# Reading a minibinder interface on a nitroreductase family oxidoreductase

Target, a nitroreductase family deazaflavin-dependent oxidoreductase from Gammaproteobacteria (possibly one domain of it): MKDQINRVTMEDINQLALEISAANGPGSASWDEQNTHTQRVNEAVMAGLRDNKGKIPGELAGVPALILTTTGAKSGKKRAVPLACQEIDGRLIIIASMGGAPRNPPWYHNLIKNPEVQIEKDGEVFSAHAVATEGEDRDKLFETVCANLPVFATYQARTERVIPVVELIRQ

Starting binder, a 68-residue minibinder: SLEAAAQEAVDAALEPPPEDELRKQAKKRGISEEEFKRLLKEQEALGAEMRRLFAGMPPQAVSILLNN

In silico complex, binder last:
Amino acid sequence: MKDQINRVTMEDINQLALEISAANGPGSASWDEQNTHTQRVNEAVMAGLRDNKGKIPGELAGVPALILTTTGAKSGKKRAVPLACQEIDGRLIIIASMGGAPRNPPWYHNLIKNPEVQIEKDGEVFSAHAVATEGEDRDKLFETVCANLPVFATYQARTERVIPVVELIRQ
Amino acid sequence: SLEAAAQEAVDAALEPPPEDELRKQAKKRGISEEEFKRLLKEQEALGAEMRRLFAGMPPQAVSILLNN
Repeated sequence: MKDQINRVTMEDINQLALEISAANGPGSASWDEQNTHTQRVNEAVMAGLRDNKGKIPGELAGVPALILTTTGAKSGKKRAVPLACQEIDGRLIIIASMGGAPRNPPWYHNLIKNPEVQIEKDGEVFSAHAVATEGEDRDKLFETVCANLPVFATYQARTERVIPVVELIRQ
Repeated sequence: SLEAAAQEAVDAALEPPPEDELRKQAKKRGISEEEFKRLLKEQEALGAEMRRLFAGMPPQAVSILLNN
């Protein structure tokens, strides 16, 4: 209590918001509805990426995307998710920002446990080895990501966690 | 439609919980009302900036960015 009073941060409010949202969590109708809508959107986006040779209607906004398939850390099941990506000096980069939430997204935890992933990008399917970048390399990559898409700087401002920058190395 | 579903997902992802619920939980954690008001204002400012940065983007593109 006393330590929280003295050093309340933006992440504290975000964590409270996530906890209140989770109070309607597993086992509630609100949770099931919210989770189903997100899954439907992701499935439709992935279908669009596949049907349009790795492009979706509206990609004219200039946001490159891929489909990342990981192995669930607990379930062992394959999990596919559409993500924004960037190519920086020949390296394929994805960011585990989760909108600035205080926790990393589930796909990040999955690829840390099992770094062998599948990528669908620009109409091609290939295997990749995922590496969480570290140190100055991570910092320079993140700086470039933010220069290209400033929203990621806003995400970092919302959290005290160091947002992971992941390289996907084609196998 | 995909656009409508994506817009609903974006709106849900960017909408904070009701202020009264946040205040109640903050009190349980010993966060003063003055500090809560300051942090809430900062959260609202960041949320507004995110909405500005996403302005003009198709909701499908915003949805992809939020998956990251």

## The site

All structures and binding outcomes here are computed by a structure prediction model, not measured in a laboratory.

The binder is a bundle of four helices. The target offers it a largely nonpolar surface. Helical residues such as Met10, Ile13, Leu16, Ala17 and Val41 form one side, and Pro82, Leu83 and Ala84 line a pocket on a strand. Polar and charged spots lie between them, among them Glu19, Asn14, Asn42 and Arg158.

In the starting design, binder helices 2 and 3 cover the target's first helices, while helix 4 puts Ile64 into the strand pocket. Binder Arg29 forms a salt bridge with target Glu19. Binder Asn67 and Asn68 hydrogen-bond around the pocket's rim. Each mutant below is compared with the template, meaning the best design so far.

## Helix 2, helix 1 and the strand pocket

What happens when Glu21 to Ser, on helix 2, is combined with Leu66 to Val, on helix 4?

Result: This mutant is expected to be a weaker binder, so the template stays. Glu21 packs against target Ile20, and Ser21 has no lasting contact. Position 66 only grazes the target in either form. The shorter serine probably covers Ile20 less well, though the two mutations are not separated.

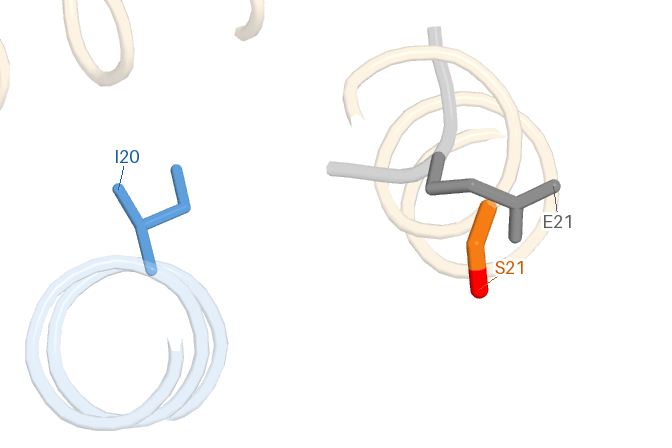
Glu21 to Ser beside target Ile20, with the old side chain gray, the new one orange and the target residue blue. Each close-up shows one of several predicted models, with close polar atoms joined by dashes; only those that persist from model to model count as bonds in the text.

On helix 1, how do Ala5 to Glu and Ala6 to Val together affect binding?

Result: A stronger binder is expected, and both mutations enter the template. Both alanines merely skim target Val41. Val6 packs firmly on it, while Glu5 stays at the margin of His37, Arg40 and Val41. The larger nonpolar side chain of valine plausibly suits Val41, but Glu5's share is unknown.

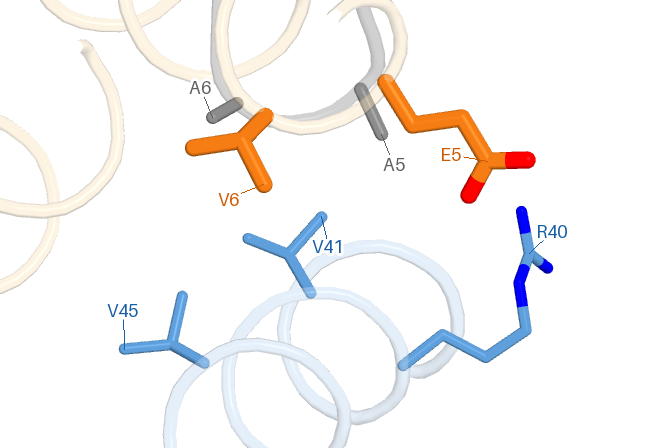
Ala5 to Glu and Ala6 to Val near target Arg40, Val41 and Val45.

What follows from Phe54 to Gln, on helix 3, with Ile64 to Lys, on helix 4?

Result: The mutant is expected to be a far weaker binder, and the template is unchanged. The model no longer places the binder reliably, so there are no new contacts to read. In the template, Phe54 packs on target Val151, and Ile64 fills a pocket made by Val45, Leu49, Ile56, Ala65, Pro82, Leu83 and Ala84. A charged lysine is likely a poor match for those nonpolar surroundings.

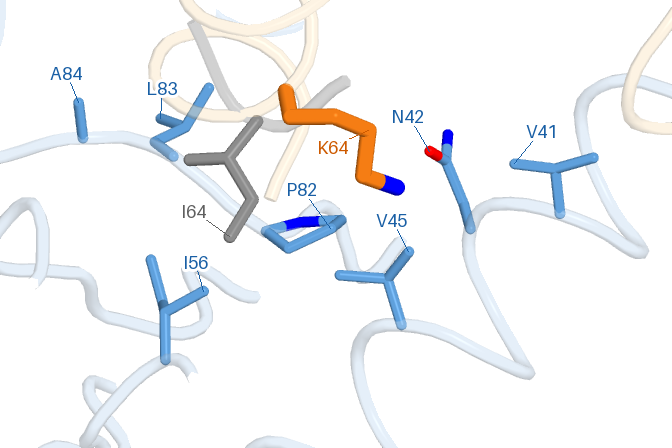
Ile64 to Lys, with the mutant laid onto the earlier design's pose, near target Val41, Asn42, Val45, Ile56, Pro82, Leu83 and Ala84.

## Helix 1 and the central helix

Could Ala9 to Phe, on helix 1, pair well with Leu22 to Gly, on helix 2?

Result: The pair is expected to make a stronger binder, and it becomes the new template. Ala9 touches only target Val41, whereas Phe9 packs on Trp31, His37, Thr38 and Val41. Meanwhile Leu22 gives up its packing on Leu16, Ala17 and Ile20, and Gly22 just brushes Leu16 and Ile20. The large aromatic ring at position 9 may more than repay what glycine loses.

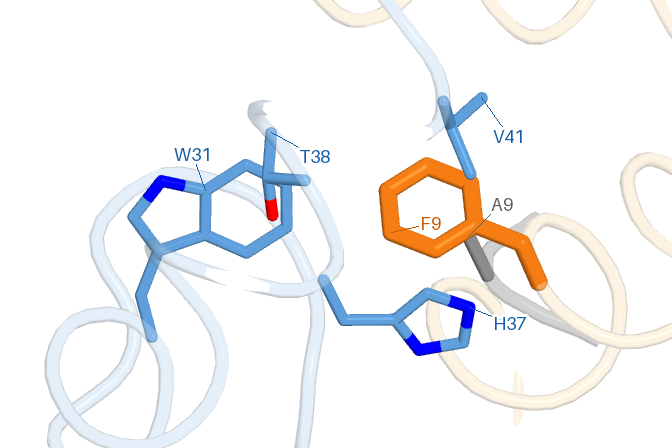
Ala9 to Phe near target Trp31, His37, Thr38 and Val41.

What if the template takes Phe9 to Glu, on helix 1, and Arg29 to Leu, on helix 2?

Result: Binding is predicted to be far weaker, and neither mutation is kept. Glu9 still packs on target His37, Thr38 and Val41 and gains a hydrogen bond to Thr38, but it loses Trp31. Arg29 packs on Asp12 and Gln15 and pairs with Glu19, while Leu29 only packs on Glu19. Leucine has no charge to answer Glu19, a likely part of the loss, though the shares cannot be divided.

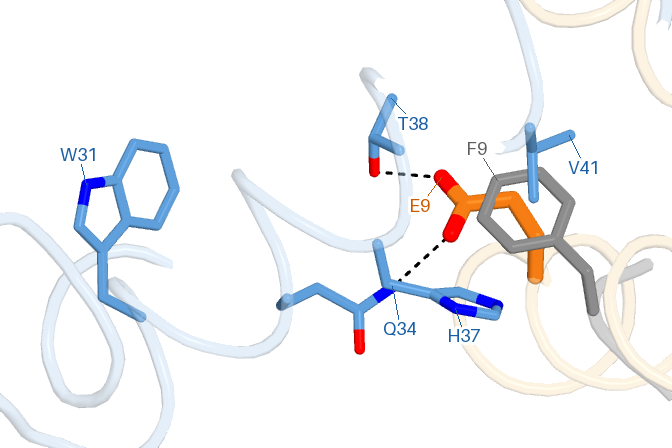
Phe9 to Glu near target Trp31, Gln34, His37, Thr38 and Val41.

How does the template respond to Gly22 to Leu, on helix 2, with Leu40 to Val and Gln43 to Trp, both on helix 3?

Result: The triple mutant is expected to be a stronger binder, and it becomes the template. Leu22 recovers target Leu16, Ala17 and Ile20. Val40 loses the contact Leu40 has with Ile20. Gln43 packs on Ala17, Ile20 and Ser21 and hydrogen-bonds to Arg158. Trp43 packs on Met10, Ile13, Asn14, Ala17 and Arg158, with a hydrogen bond to Asn14 and another from its own backbone to Arg158. The broad nonpolar surfaces of Leu22 and Trp43 plausibly help, but their effects are not isolated.

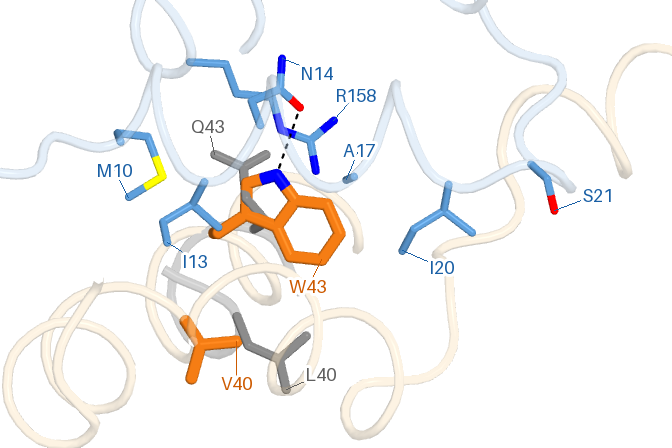
Gln43 to Trp and Leu40 to Val near target Met10, Ile13, Asn14, Ala17, Ile20, Ser21 and Arg158.

Still on helix 3, what do Leu39 to Phe, Leu46 to Phe and Met50 to Lys do in combination?

Result: This mutant is expected to be a weaker binder, so the template holds. Phe39 moves from target Val8 and Thr9 toward Met10, Asn14 and Ala17, keeping Ile13. Phe46 loses Met10 and Ala157 but gains Tyr155. Lys50 stays packed on Tyr155, as Met50 is. Binder Ile31 and Glu35 both lose Val8, perhaps because the bulkier rings crowd their neighbors.

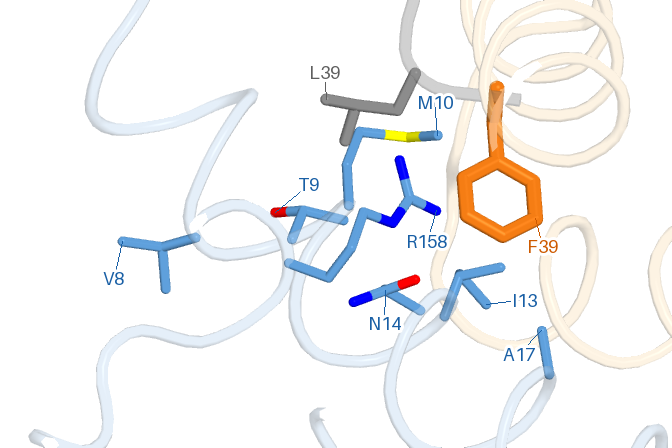
Leu39 to Phe near target Val8, Thr9, Met10, Ile13, Asn14, Ala17 and Arg158.

## Helix 4, the loops and the neighboring helix ends

Do Phe54 to Tyr, on helix 3, and Asn67 to Gln, near the end of helix 4, change the prediction?

Result: The mutant is expected to bind about as well as the template, which is retained. Tyr54 keeps target Val151 and adds Tyr155, including a hydrogen bond. Asn67 hydrogen-bonds to Asn42, to the backbone of Pro82 and, through its own backbone, to Trp107, and it packs on Val81. Gln67 keeps only the bond to Asn42. The polar gain at 54 may offset the losses at 67.

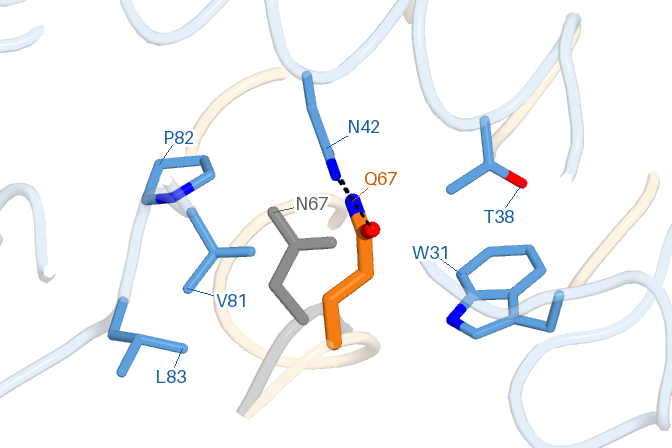
Asn67 to Gln near target Trp31, Thr38, Asn42, Val81, Pro82 and Leu83.

What is the effect of Ala13 to Asp, on helix 1, with Met57 to Arg, in the loop before helix 4?

Result: A far weaker binder is expected, and the template does not change. The model gives no reliable placement for this mutant. In the template, Ala13 lies at the fringe of target Asn24, Gly25 and Trp31, and Met57 at the fringe of Val63. Such slight contacts do not explain so large a drop, nor show which mutation matters more.

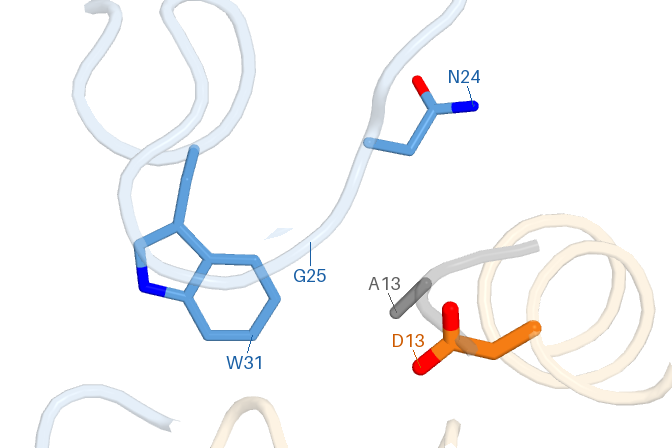
Ala13 to Asp, with the mutant laid onto the earlier design's pose, near target Asn24, Gly25 and Trp31.

How much depends on Ile31 to Leu, in the loop between helices 2 and 3, and Phe54 to Lys, on helix 3?

Result: Little, it seems: predicted binding is about equal, and the template remains. Leu31 packs on target Val8 just as Ile31 does, as expected for two nonpolar side chains of equal size. Lys54 exchanges Val151 for a hydrogen bond to Tyr155, while binder Met50 picks up Val151 and Thr154.

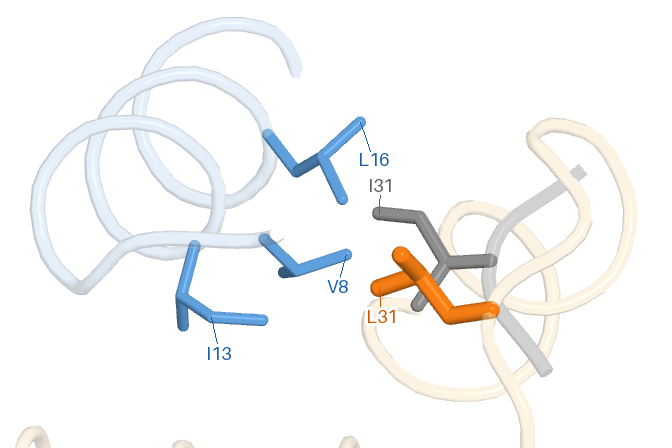
Ile31 to Leu near target Val8, Ile13 and Leu16.

What comes of joining Ala12 to Val, on helix 1, Glu49 to Lys, on helix 3, and Leu66 to Asp, on helix 4?

Result: The mutant is expected to be a weaker binder and is not carried forward. Val12 trades target Asn24 for Pro26, and Lys49 packs on Thr154, which Glu49 scarcely reaches. Leu66 packs on Pro26 and Trp31 in this template, but Asp66 holds nothing steadily. Phe9 also loses Trp31. A charged aspartate is probably ill suited to that nonpolar patch, though three mutations share the result.

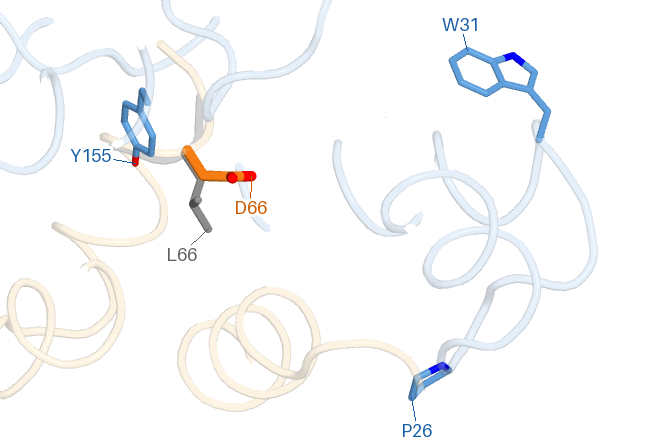
Leu66 to Asp near target Pro26, Trp31 and Tyr155.

And if Ala12 to Glu and Glu49 to Gln are joined by Ala61 to Pro, at the start of helix 4?

Result: Far weaker binding is predicted, and the template stands. Again the binder has no dependable position. In the template, Ala12 packs on target Asn24, Ala61 packs on Val63, and Glu49 lies at the edge of Thr154. These contacts do not reveal which mutation is responsible.

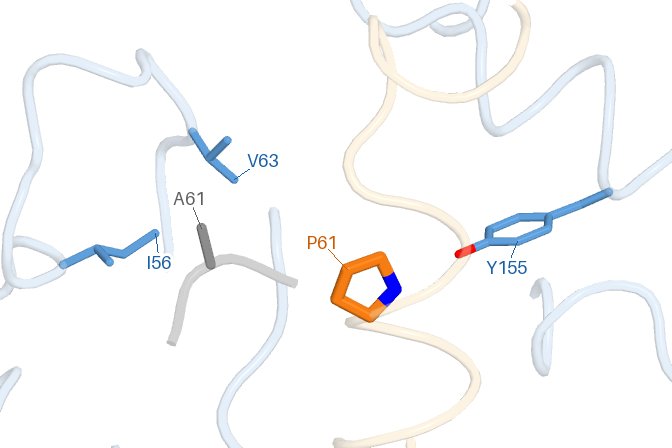
Ala61 to Pro, with the mutant laid onto the earlier design's pose, near target Ile56, Val63 and Tyr155.

Does Ala12 to Val fare differently alongside Pro58 to Arg, in the loop before helix 4?

Result: The mutant is expected to be a weaker binder, leaving the template as it is. Val12 loses target Asn24 without replacing it. Arg58 gains a hydrogen bond to the backbone of target Pro57. However, Phe9 loses Trp31, and Leu66 loses both Pro26 and Trp31. One new polar contact may not repay that lost nonpolar packing.

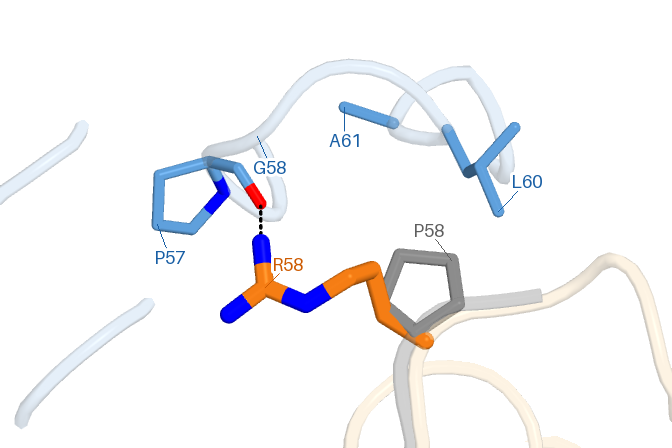
Pro58 to Arg near target Pro57, Gly58, Leu60 and Ala61.

## All four helices revisited

What do Glu21 to Ile and Leu22 to Trp, on helix 2, do together with Leu66 to Val, on helix 4?

Result: This mutant is expected to be a far weaker binder, and the template is kept. Ile21 still packs on target Ile20. Trp22 keeps Leu16, Ala17 and Ile20 and adds Ile13, with a hydrogen bond to its backbone. Val66 loses Pro26 and Trp31, perhaps because it is shorter than leucine. That loss alone hardly accounts for the size of the drop, which the contacts leave unexplained.

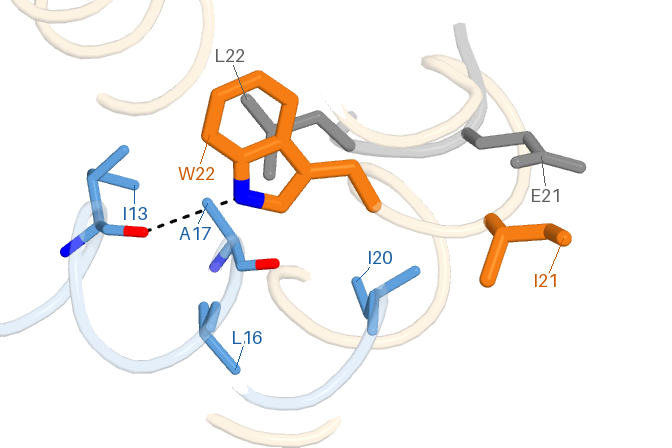
Leu22 to Trp and Glu21 to Ile near target Ile13, Leu16, Ala17 and Ile20.

How does the interface fare with Phe9 to Ala, on helix 1, and Trp43 to Arg, on helix 3?

Result: The expected binder is far weaker, and the template persists. Ala9 keeps only target Val41 of Phe9's four contacts. Arg43 still packs on Met10 and Ile13 and hydrogen-bonds to Asn14, but loses Ala17 and the backbone bond to Arg158. It also brings one positive charge close to another at Arg158, a likely penalty on top of the lost aromatic surface.

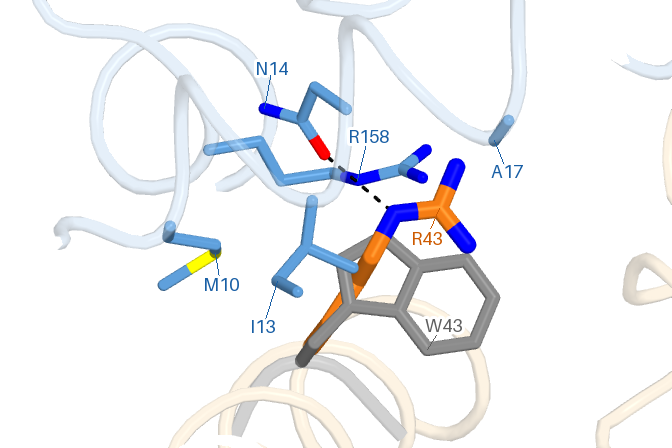
Trp43 to Arg near target Met10, Ile13, Asn14, Ala17 and Arg158.

What results from Phe9 to Ser, on helix 1, with Ser63 to Phe and Asn67 to Leu, on helix 4?

Result: Predicted binding is far weaker, so the template is unchanged. The whole binder shifts on the target. Ser9 is left skimming Ala44, and neither Phe63 nor Leu67 makes a lasting contact. Val6 loses Val41, and Trp43 loses its hydrogen bonds. Leucine's nonpolar side chain cannot replace the hydrogen bonds of Asn67's side chain, a likely contributor among three.

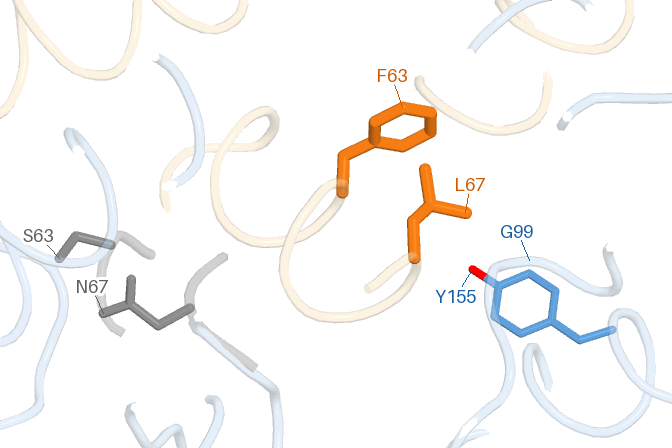
Asn67 to Leu and Ser63 to Phe, with the old binder laid onto the new pose, near target Gly99 and Tyr155.

## The final design

The best design is the template formed when Leu22 returns and Val40 and Trp43 arrive. It differs from the start by Ala5 to Glu, Ala6 to Val, Ala9 to Phe, Leu40 to Val and Gln43 to Trp, and it is expected to be a far stronger binder than the starting design.

Final binder: SLEAEVQEFVDAALEPPPEDELRKQAKKRGISEEEFKRLVKEWEALGAEMRRLFAGMPPQAVSILLNN

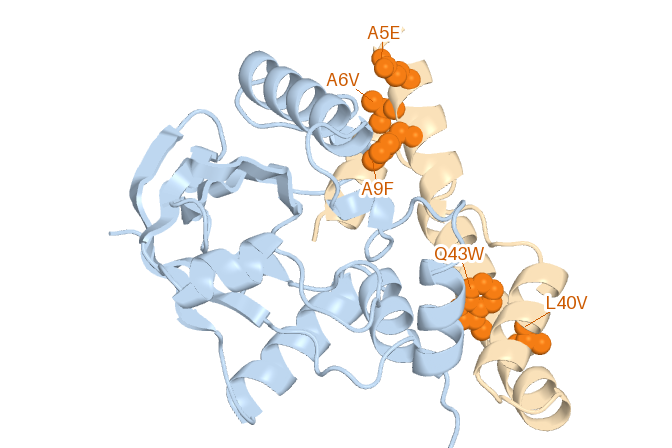
The whole final complex, with the target pale blue, the binder pale orange and the side chains that differ from the start shown as orange spheres.

## What this target wants from a binder

The predictions favor a large aromatic side chain at position 9, against target Trp31, His37, Thr38 and Val41. Glutamate, alanine and serine there all appear in far weaker mutants, though never alone. They also favor tryptophan at 43, over Met10, Ile13 and Ala17, and advise against a positive charge beside Arg158.

Nonpolar side chains suit Val41 at position 6, the strand pocket at 64, and Pro26 and Trp31 at 66. Leucine at 22 fits the patch around Leu16 and Ile20, but the evidence is mixed, since glycine there also occurs in an improved design. Leucines at 39 and 46 look preferable to phenylalanines, which were tested only together with a third mutation.

Polar needs are local. Arginine at 29 answers Glu19, and asparagine at 67 supplies hydrogen bonds. Glutamine at 67 is tolerated alongside Tyr54, whereas leucine falls in a far weaker mutant. Asn68, never mutated, bonds to the backbone of Ala84 and Ile95.

Positions 31 and 54 look more forgiving, although glutamine at 54 is untested apart from Lys64. Alanine seems the safer choice at 12, 13 and 61. The main things to avoid are charge in the nonpolar pockets and the loss of packing on Trp31, with the caution that most of these lessons come from mutations made together.